The target is a bacterial PIN domain-containing protein: MSGIKYLLDTNIIIGLYQRNPIVLDLLKSKQVKIDECAYSSITRMELLSYPAITPADIKTIESLLTRMTHLPIVIGIENRAIEIRRNQQMKLPDSIISATAQHHQLELLTLDKRLMGKQ

The binder we start from is a 120-residue nanobody: QGQLVESGGGLVQPGGSLRLSCADAGSTVNIVSMGWYRQAPGKERELVARILFGVIISYADFVKGRFTISRDNAKSTLYLQMNSLKPEDTAMYYCAKQDSIRPSDYREYWGQGTRVTVSA

Computed backbone of the complex, before any changes:
Amino acid sequence: MSGIKYLLDTNIIIGLYQRNPIVLDLLKSKQVKIDECAYSSITRMELLSYPAITPADIKTIESLLTRMTHLPIVIGIENRAIEIRRNQQMKLPDSIISATAQHHQLELLTLDKRLMGKQ
Amino acid sequence: QGQLVESGGGLVQPGGSLRLSCADAGSTVNIVSMGWYRQAPGKERELVARILFGVIISYADFVKGRFTISRDNAKSTLYLQMNSLKPEDTAMYYCAKQDSIRPSDYREYWGQGTRVTVSA
């Protein structure tokens, strides 16, 4: 169907922009290809809402995001995020990202210890 | 973590130039924002220049093309090239970084500062 295997959290995407060697090594070790990657609406909102962002900067950020699949927050993801937040005391943005990965059966790529192991 | 070390400050004449350096010895995985701030005696600290997400550069209005911010990723060093210096630029200059986009994980690190004095 989609060929999507991975959900990248916001910090992984920022690391890609910066060519962070830890992030690049992680993606290389799992043989991750950009067309196998997705991102949550939360990630898009976090990147584009930073203060003092200009239209040119938005275009730059969106050009990288366009290479990956945008996964919207649908009702199934909302319901799962509600359960995660209630049961695990997880903050809302993280619970939505985790719920998105679970809903689409994707491996969540993150450097956040709290999100690691939410298979 | 709080391992930002500024250097390159000093005394210069009006019209002169200085290059400030900020060595980042920390092991922070991602840097959301890095920038230079300054504080003159009796004034509030103010932004001079910033790099966001490694790609977005912003300057305060008073810079007016005189300063250039840059980063050498291989050396983990942030620079501020200051040209056409004026007495009004006299201040302590601080390097700062932020390593999380989310308020709940927000960490802000500051250097000790380097003094810039511009006087005849």

The site is mostly helical. It offers a hydrophobic patch around target residues I14, L47 and I61, with Y50 on a loop alongside, the polar side chains N11, Q18 and N20, and the acids E46, D57 and D94. The nanobody's CDR1 meets the polar stretch, CDR2 covers the hydrophobic patch, and CDR3 reaches E46 and D94. We number straight along each chain, with no antibody scheme. Every structure and outcome here is a computational prediction, and none has been measured.

Each variant is compared with the baseline, the best design so far. We begin with R50→W in CDR2, where the binder's arginine hydrogen-bonds to the backbone of target P51. The swap is expected to hurt. The variant cannot be placed reliably on the target, so its contacts are unknown, but a rigid indole may be a poor substitute for a long, flexible hydrogen-bond donor.

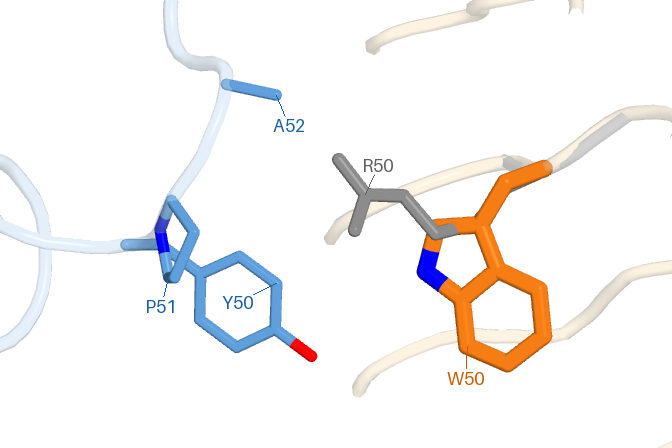
R50→W is laid onto the baseline's pose near target Y50, P51 and A52, with the old side chain gray, the new one orange and target residues blue. Only one of the repeated predictions is pictured each time, with dashes for its possible hydrogen bonds; some don't hold up in repeat predictions, and the text doesn't count them.

Next comes S33→R + L52→I. Binder S33 only grazes target Y50, while L52 rests against it. Together these swaps are expected to hurt badly, and no dependable binding geometry emerges. Arginine could crowd the target's tyrosine, or isoleucine's earlier branch could spoil the fit; we cannot separate the two.

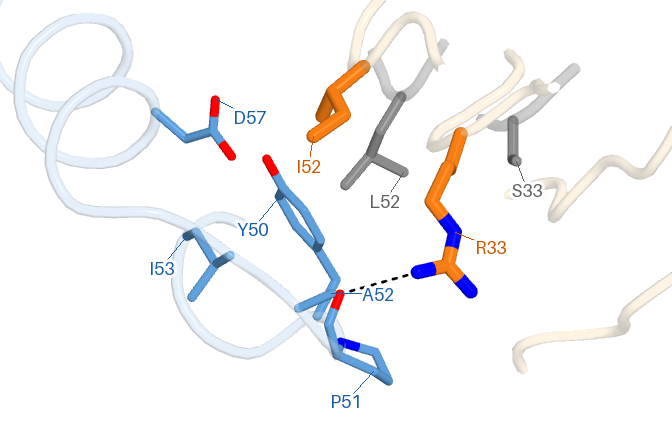
S33→R + L52→I is shown with target Y50, P51, I53 and D57.

With G54→L, we add a side chain where the binder's glycine just brushes target Q18. We expect this to hurt. The resulting pose is uncertain, though the loop may need either the small size of glycine or its unusual backbone freedom.

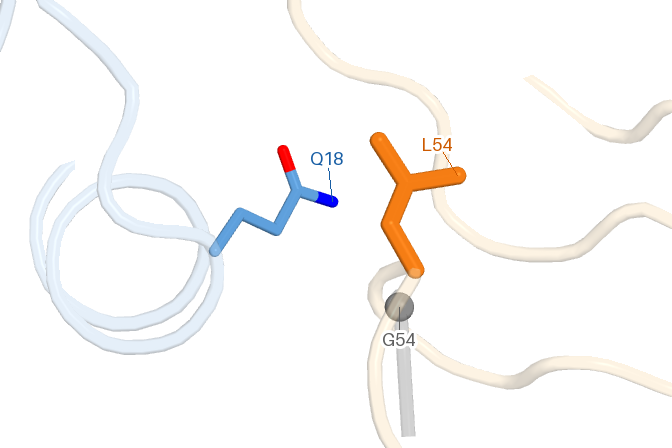
G54→L appears beside target Q18.

Now take R50→K, which keeps the positive charge on the binder residue that bonds to the backbone of target P51. This is expected to hurt a great deal. There is no trustworthy pose to inspect, but charge alone seems insufficient, and arginine's reach or its flat guanidinium group may matter.

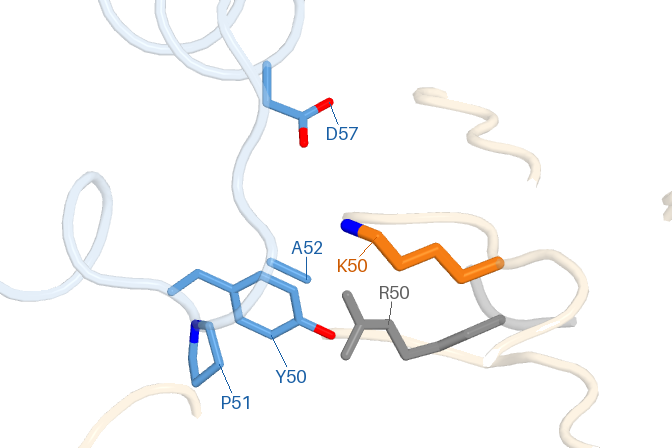
R50→K is drawn with target Y50, P51, A52 and D57.

V32→I + I101→V adds a carbon in CDR1 and removes one in CDR3. Binder V32 lies against target Y50, and I101 against target T10 and E46. The pair is expected to hurt, and the new contacts cannot be assigned. Either position might be sensitive to small changes in volume.

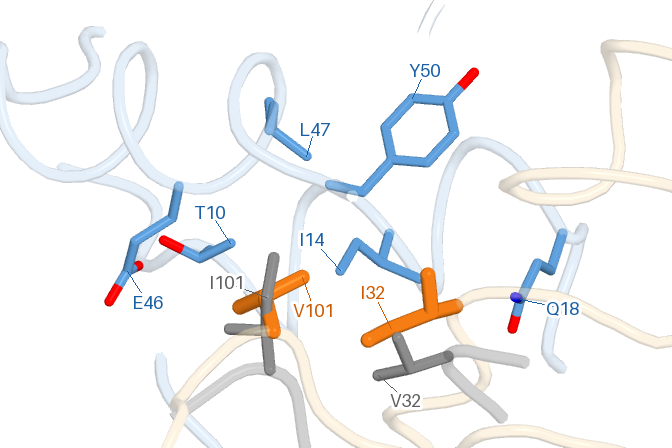
V32→I + I101→V is shown among target T10, E46, L47 and Y50.

In N30→R + L52→Y, both side chains grow. Binder N30 hydrogen-bonds to the target's N20 and N11 backbone and touches its I14, while binder L52 leans on target Y50. The prediction is that this hurts severely. With the complex poorly defined, crowding at either position is only a guess.

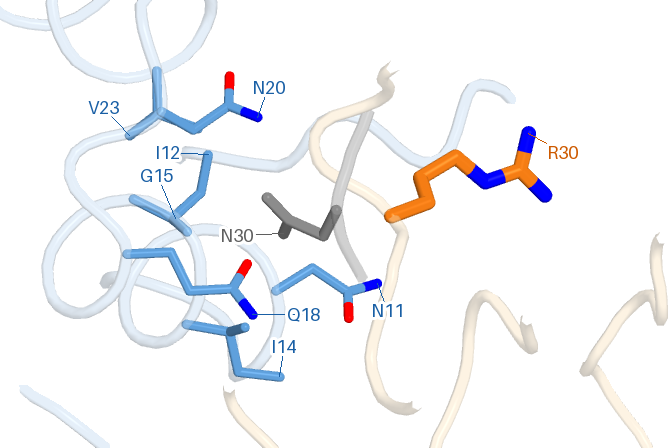
The N30→R swap is shown with target N11, I14, Q18 and N20.

G54→Y + I56→Y puts two aromatic rings into CDR2. The glycine sits at the edge of target Q18, and the isoleucine contacts target I53 and D57. This variant is expected to hurt substantially, and it settles into no reliable pose. Losing glycine may contribute, as G54→L suggests, but the ring at position 56 could also be too bulky.

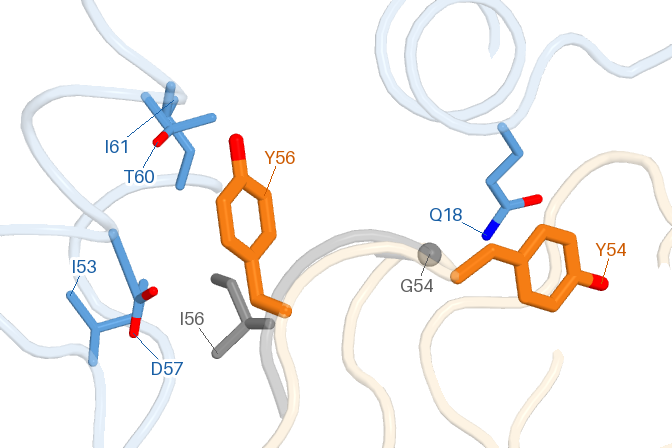
G54→Y + I56→Y is laid onto the baseline's pose beside target Q18, I53, D57 and I61.

Consider F53→Y, which adds a hydroxyl to the binder ring lying among target I14, L47, Y50 and I61. It is expected to help greatly, and it becomes the baseline. The tyrosine keeps I14, L47 and I61, gives up close contact with Y50, and hydrogen-bonds to the backbone of L47. The likely benefit is a directional anchor for a ring that still covers the hydrophobic patch. Elsewhere, binder R50 gains a salt bridge to target D57 and binder V55 meets target Y17, while binder S104 loses its hydrogen bond to target K91.

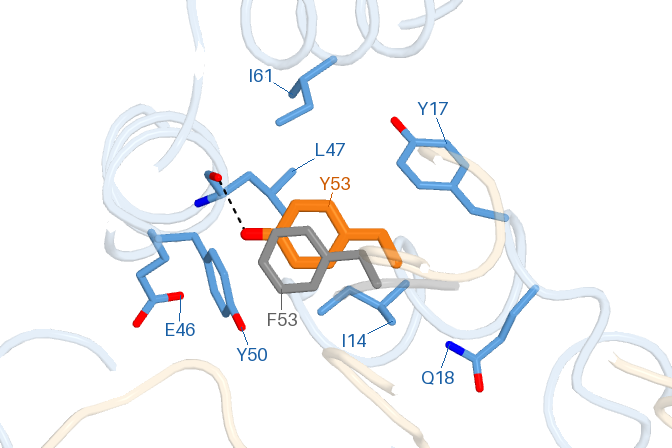
F53→Y is shown among target I14, L47, Y50 and I61.

On that baseline we try I31→Y + R50→Y. Binder I31 bonds through its backbone to target Q18, and R50 has its salt bridge to target D57. The combination is expected to hurt. Y31 keeps the backbone bond and adds contact with Q18, while the binder's new Y50 hydrogen-bonds to D57. Trading a charge pair for a neutral bond may be the cost, although neither swap is tested alone.

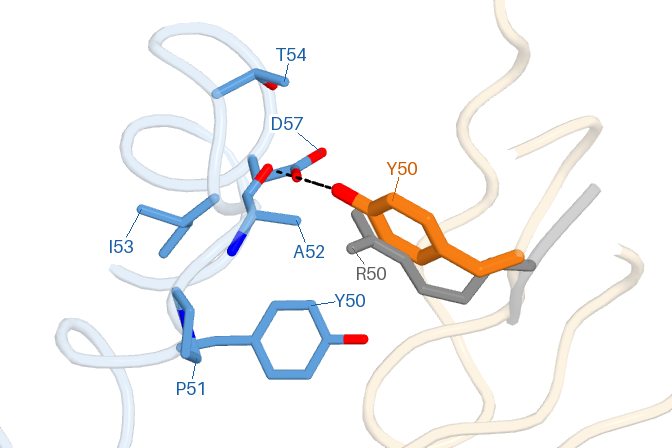
The R50→Y swap appears with target Y50, P51, I53 and D57.

What about N30→I? It removes the binder amide that bonds to the target's N11 backbone and N20 and lies against its I14. We expect essentially no change, so the baseline keeps N30. Isoleucine nestles against target N11, I14, N20 and L111, and that added packing plausibly offsets the lost hydrogen bonds.

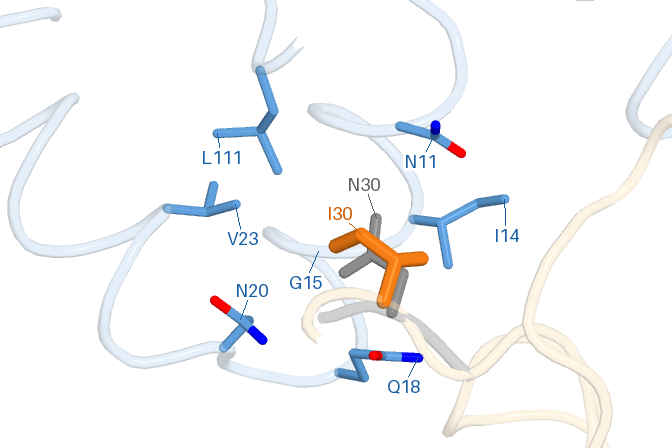
N30→I is drawn with target N11, I14, N20 and L111.

I101→L moves a branch point in the CDR3 residue that touches target T10 and E46. This is expected neither to help nor to hurt, and I101 stays. Leucine holds on to E46 and exchanges T10 for target L47, which looks like an even trade.

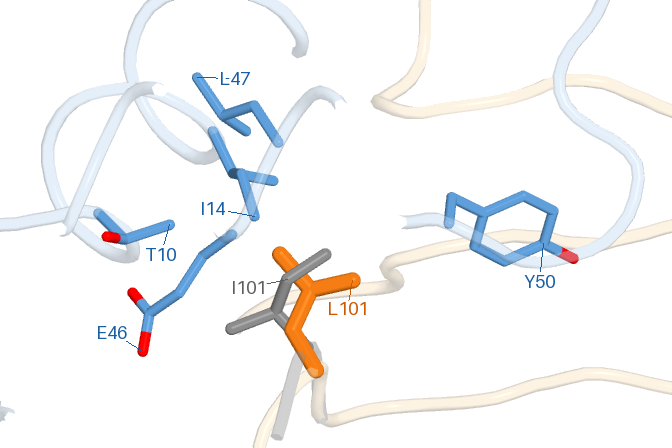
I101→L sits near target T10, E46 and L47.

Y53→V puts a small branched side chain in place of the binder ring that contacts target I14, L47 and I61 and bonds to the L47 backbone. The swap is expected to hurt sharply. No credible pose results, but valine has no hydroxyl and is probably too short to span the patch.

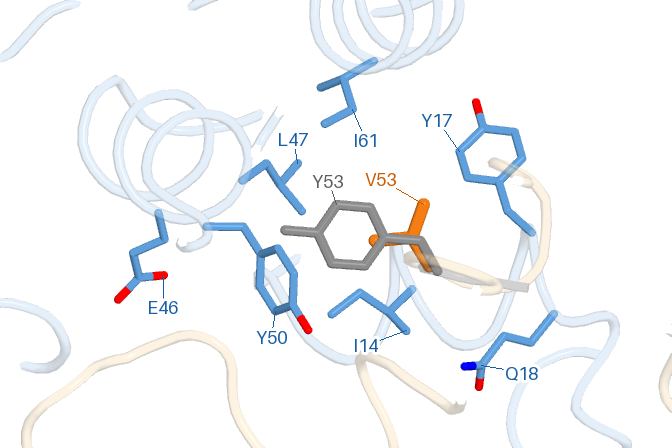
Y53→V is shown with target I14, L47, Y50 and I61.

We turn to L52→T + S58→T. Binder L52 rests on target Y50, and S58 makes only glancing contact with target D57. We expect these swaps to hurt considerably. The binder's placement becomes uncertain; a shorter, more polar residue at 52 may cover the target ring poorly, though the swap at 58 could share responsibility.

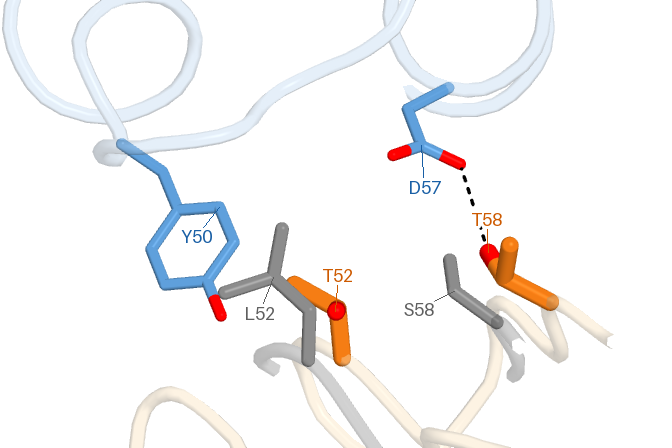
L52→T + S58→T appears beside target Y50 and D57.

N30→S + Y53→F shortens the binder residue that meets target N11, I14 and N20, and removes the hydroxyl bonded to the backbone of target L47. This is expected to hurt a lot. Serine retains only the N11 backbone bond, while phenylalanine keeps the hydrophobic contacts without the hydrogen bond. Given the earlier F53→Y result, the missing hydroxyl is a likely cause, and serine may add to the loss.

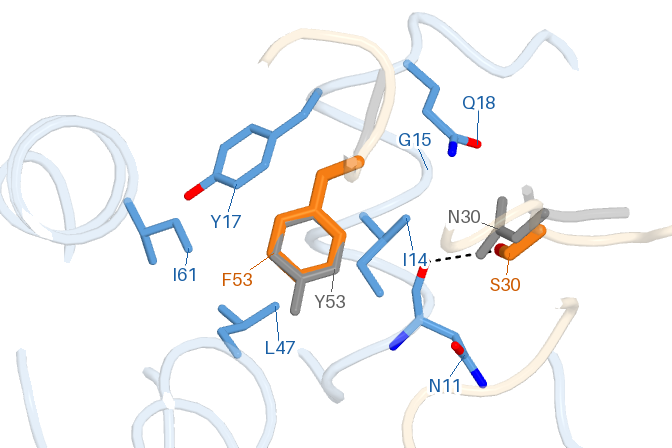
N30→S + Y53→F is drawn with target N11, I14, L47 and I61.

In V32→I + R50→I, the binder's valine starts against target Y50 and its arginine is paired with target D57. The variant is expected to hurt heavily. Binder I32 only skims target I14, and I50 lies against target Y50 with no salt bridge. Binder P103 takes over from I101 at target E46, and binder N73 loses its bond to the backbone of target Q18. The changes reach beyond the swapped positions, suggesting a shifted interface.

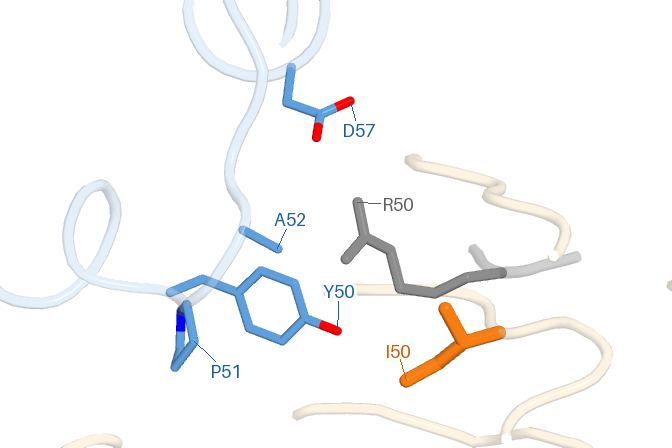
The R50→I swap is shown near target Y50, P51 and D57.

Now we pair N30→I + V55→I. Binder N30 still contacts target N11, I14 and N20, and V55 touches target Y17. This is expected to help, and both swaps join the baseline. I30 fits against target N11, I14 and L111, while I55 keeps Y17 and also reaches target T60. Because N30→I alone is neutral, the gain probably comes from the larger residue at 55, by itself or together with I30. It comes even though binder V32, R50 and N73 lose their respective contacts with target Y50, D57 and Q18.

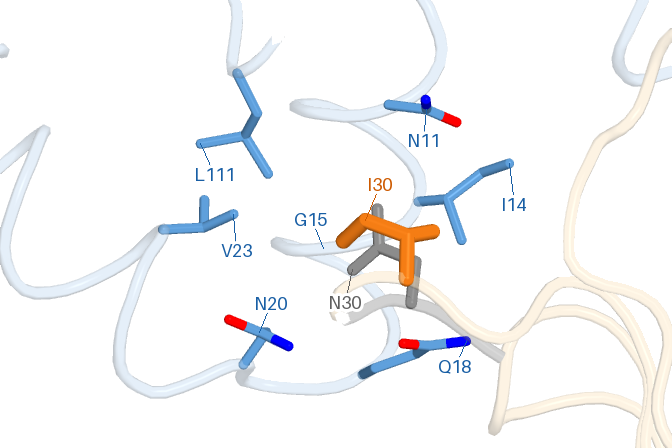
The N30→I swap appears among target N11, I14, N20 and L111.

I30→S + I31→Q makes two CDR1 neighbors polar. I30 lies on target N11, I14 and L111, and the backbone of I31 bonds to target Q18. The change is expected to hurt markedly, so the baseline stands. Serine bonds to the backbones of target N11 and G15 and still touches I14, but leaves L111, while Q31 keeps the Q18 bond. Binder V29 loses target I22 and binder Q98 loses its bond to target Y50, although binder V32 and I101 pick up target Y50 and T10, respectively. The new polar bonds apparently fail to repay these losses, though we cannot divide the cost between the swaps.

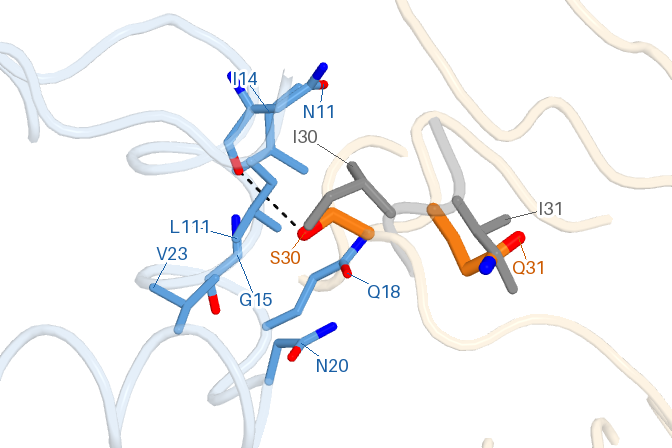
I30→S + I31→Q is shown with target N11, G15, Q18 and L111.

The best design overall carries N30→I + F53→Y + V55→I. Its interface is confidently modelled, and it is predicted to bind far better than the start.

Its sequence is: QGQLVESGGGLVQPGGSLRLSCADAGSTVIIVSMGWYRQAPGKERELVARILYGIIISYADFVKGRFTISRDNAKSTLYLQMNSLKPEDTAMYYCAKQDSIRPSDYREYWGQGTRVTVSA

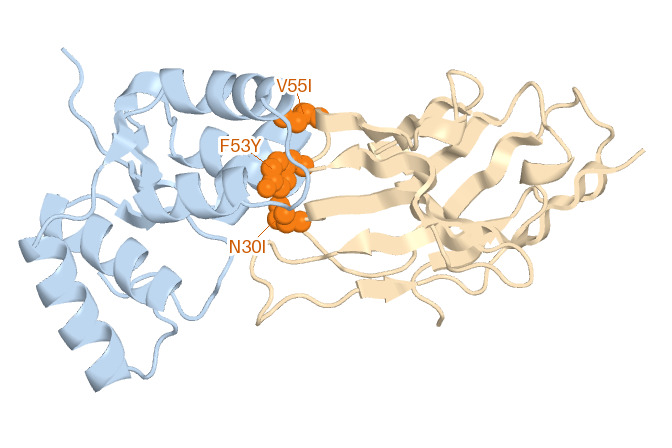
The whole final complex shows the target in pale blue and the binder in pale orange, with side chains that differ from the start as orange spheres.

So what does this target want from a binder? Above all, the predictions favor tyrosine at binder position 53, with its ring over target I14, L47 and I61 and a hydrogen bond to the L47 backbone. They also favor isoleucine at 55, against target Y17 and T60, in company with isoleucine at 30, against target N11, I14 and L111.

Around that core, the modelled interface surrounds target Y50 with the binder's hydrophobic L52 and hydrogen-bonding S33 and Q98. Binder I56 lies against target D57 and I61, and the CDR1 backbone bonds to target Q18 and N20. Position 101 takes isoleucine or leucine about equally well. Binder R102 pairs with target E46 and D94, and binder D105 with target K91, although no swap tests those charges.

The predictions favor keeping G54 and R50 in the binder, even though the final contacts do not explain the preference for arginine. They disfavor valine at 53 and every variant that puts serine or arginine at 30, enlarges V32 or replaces L52, with the caution that the swaps at 30, 32 and 52 in those variants always come with a partner.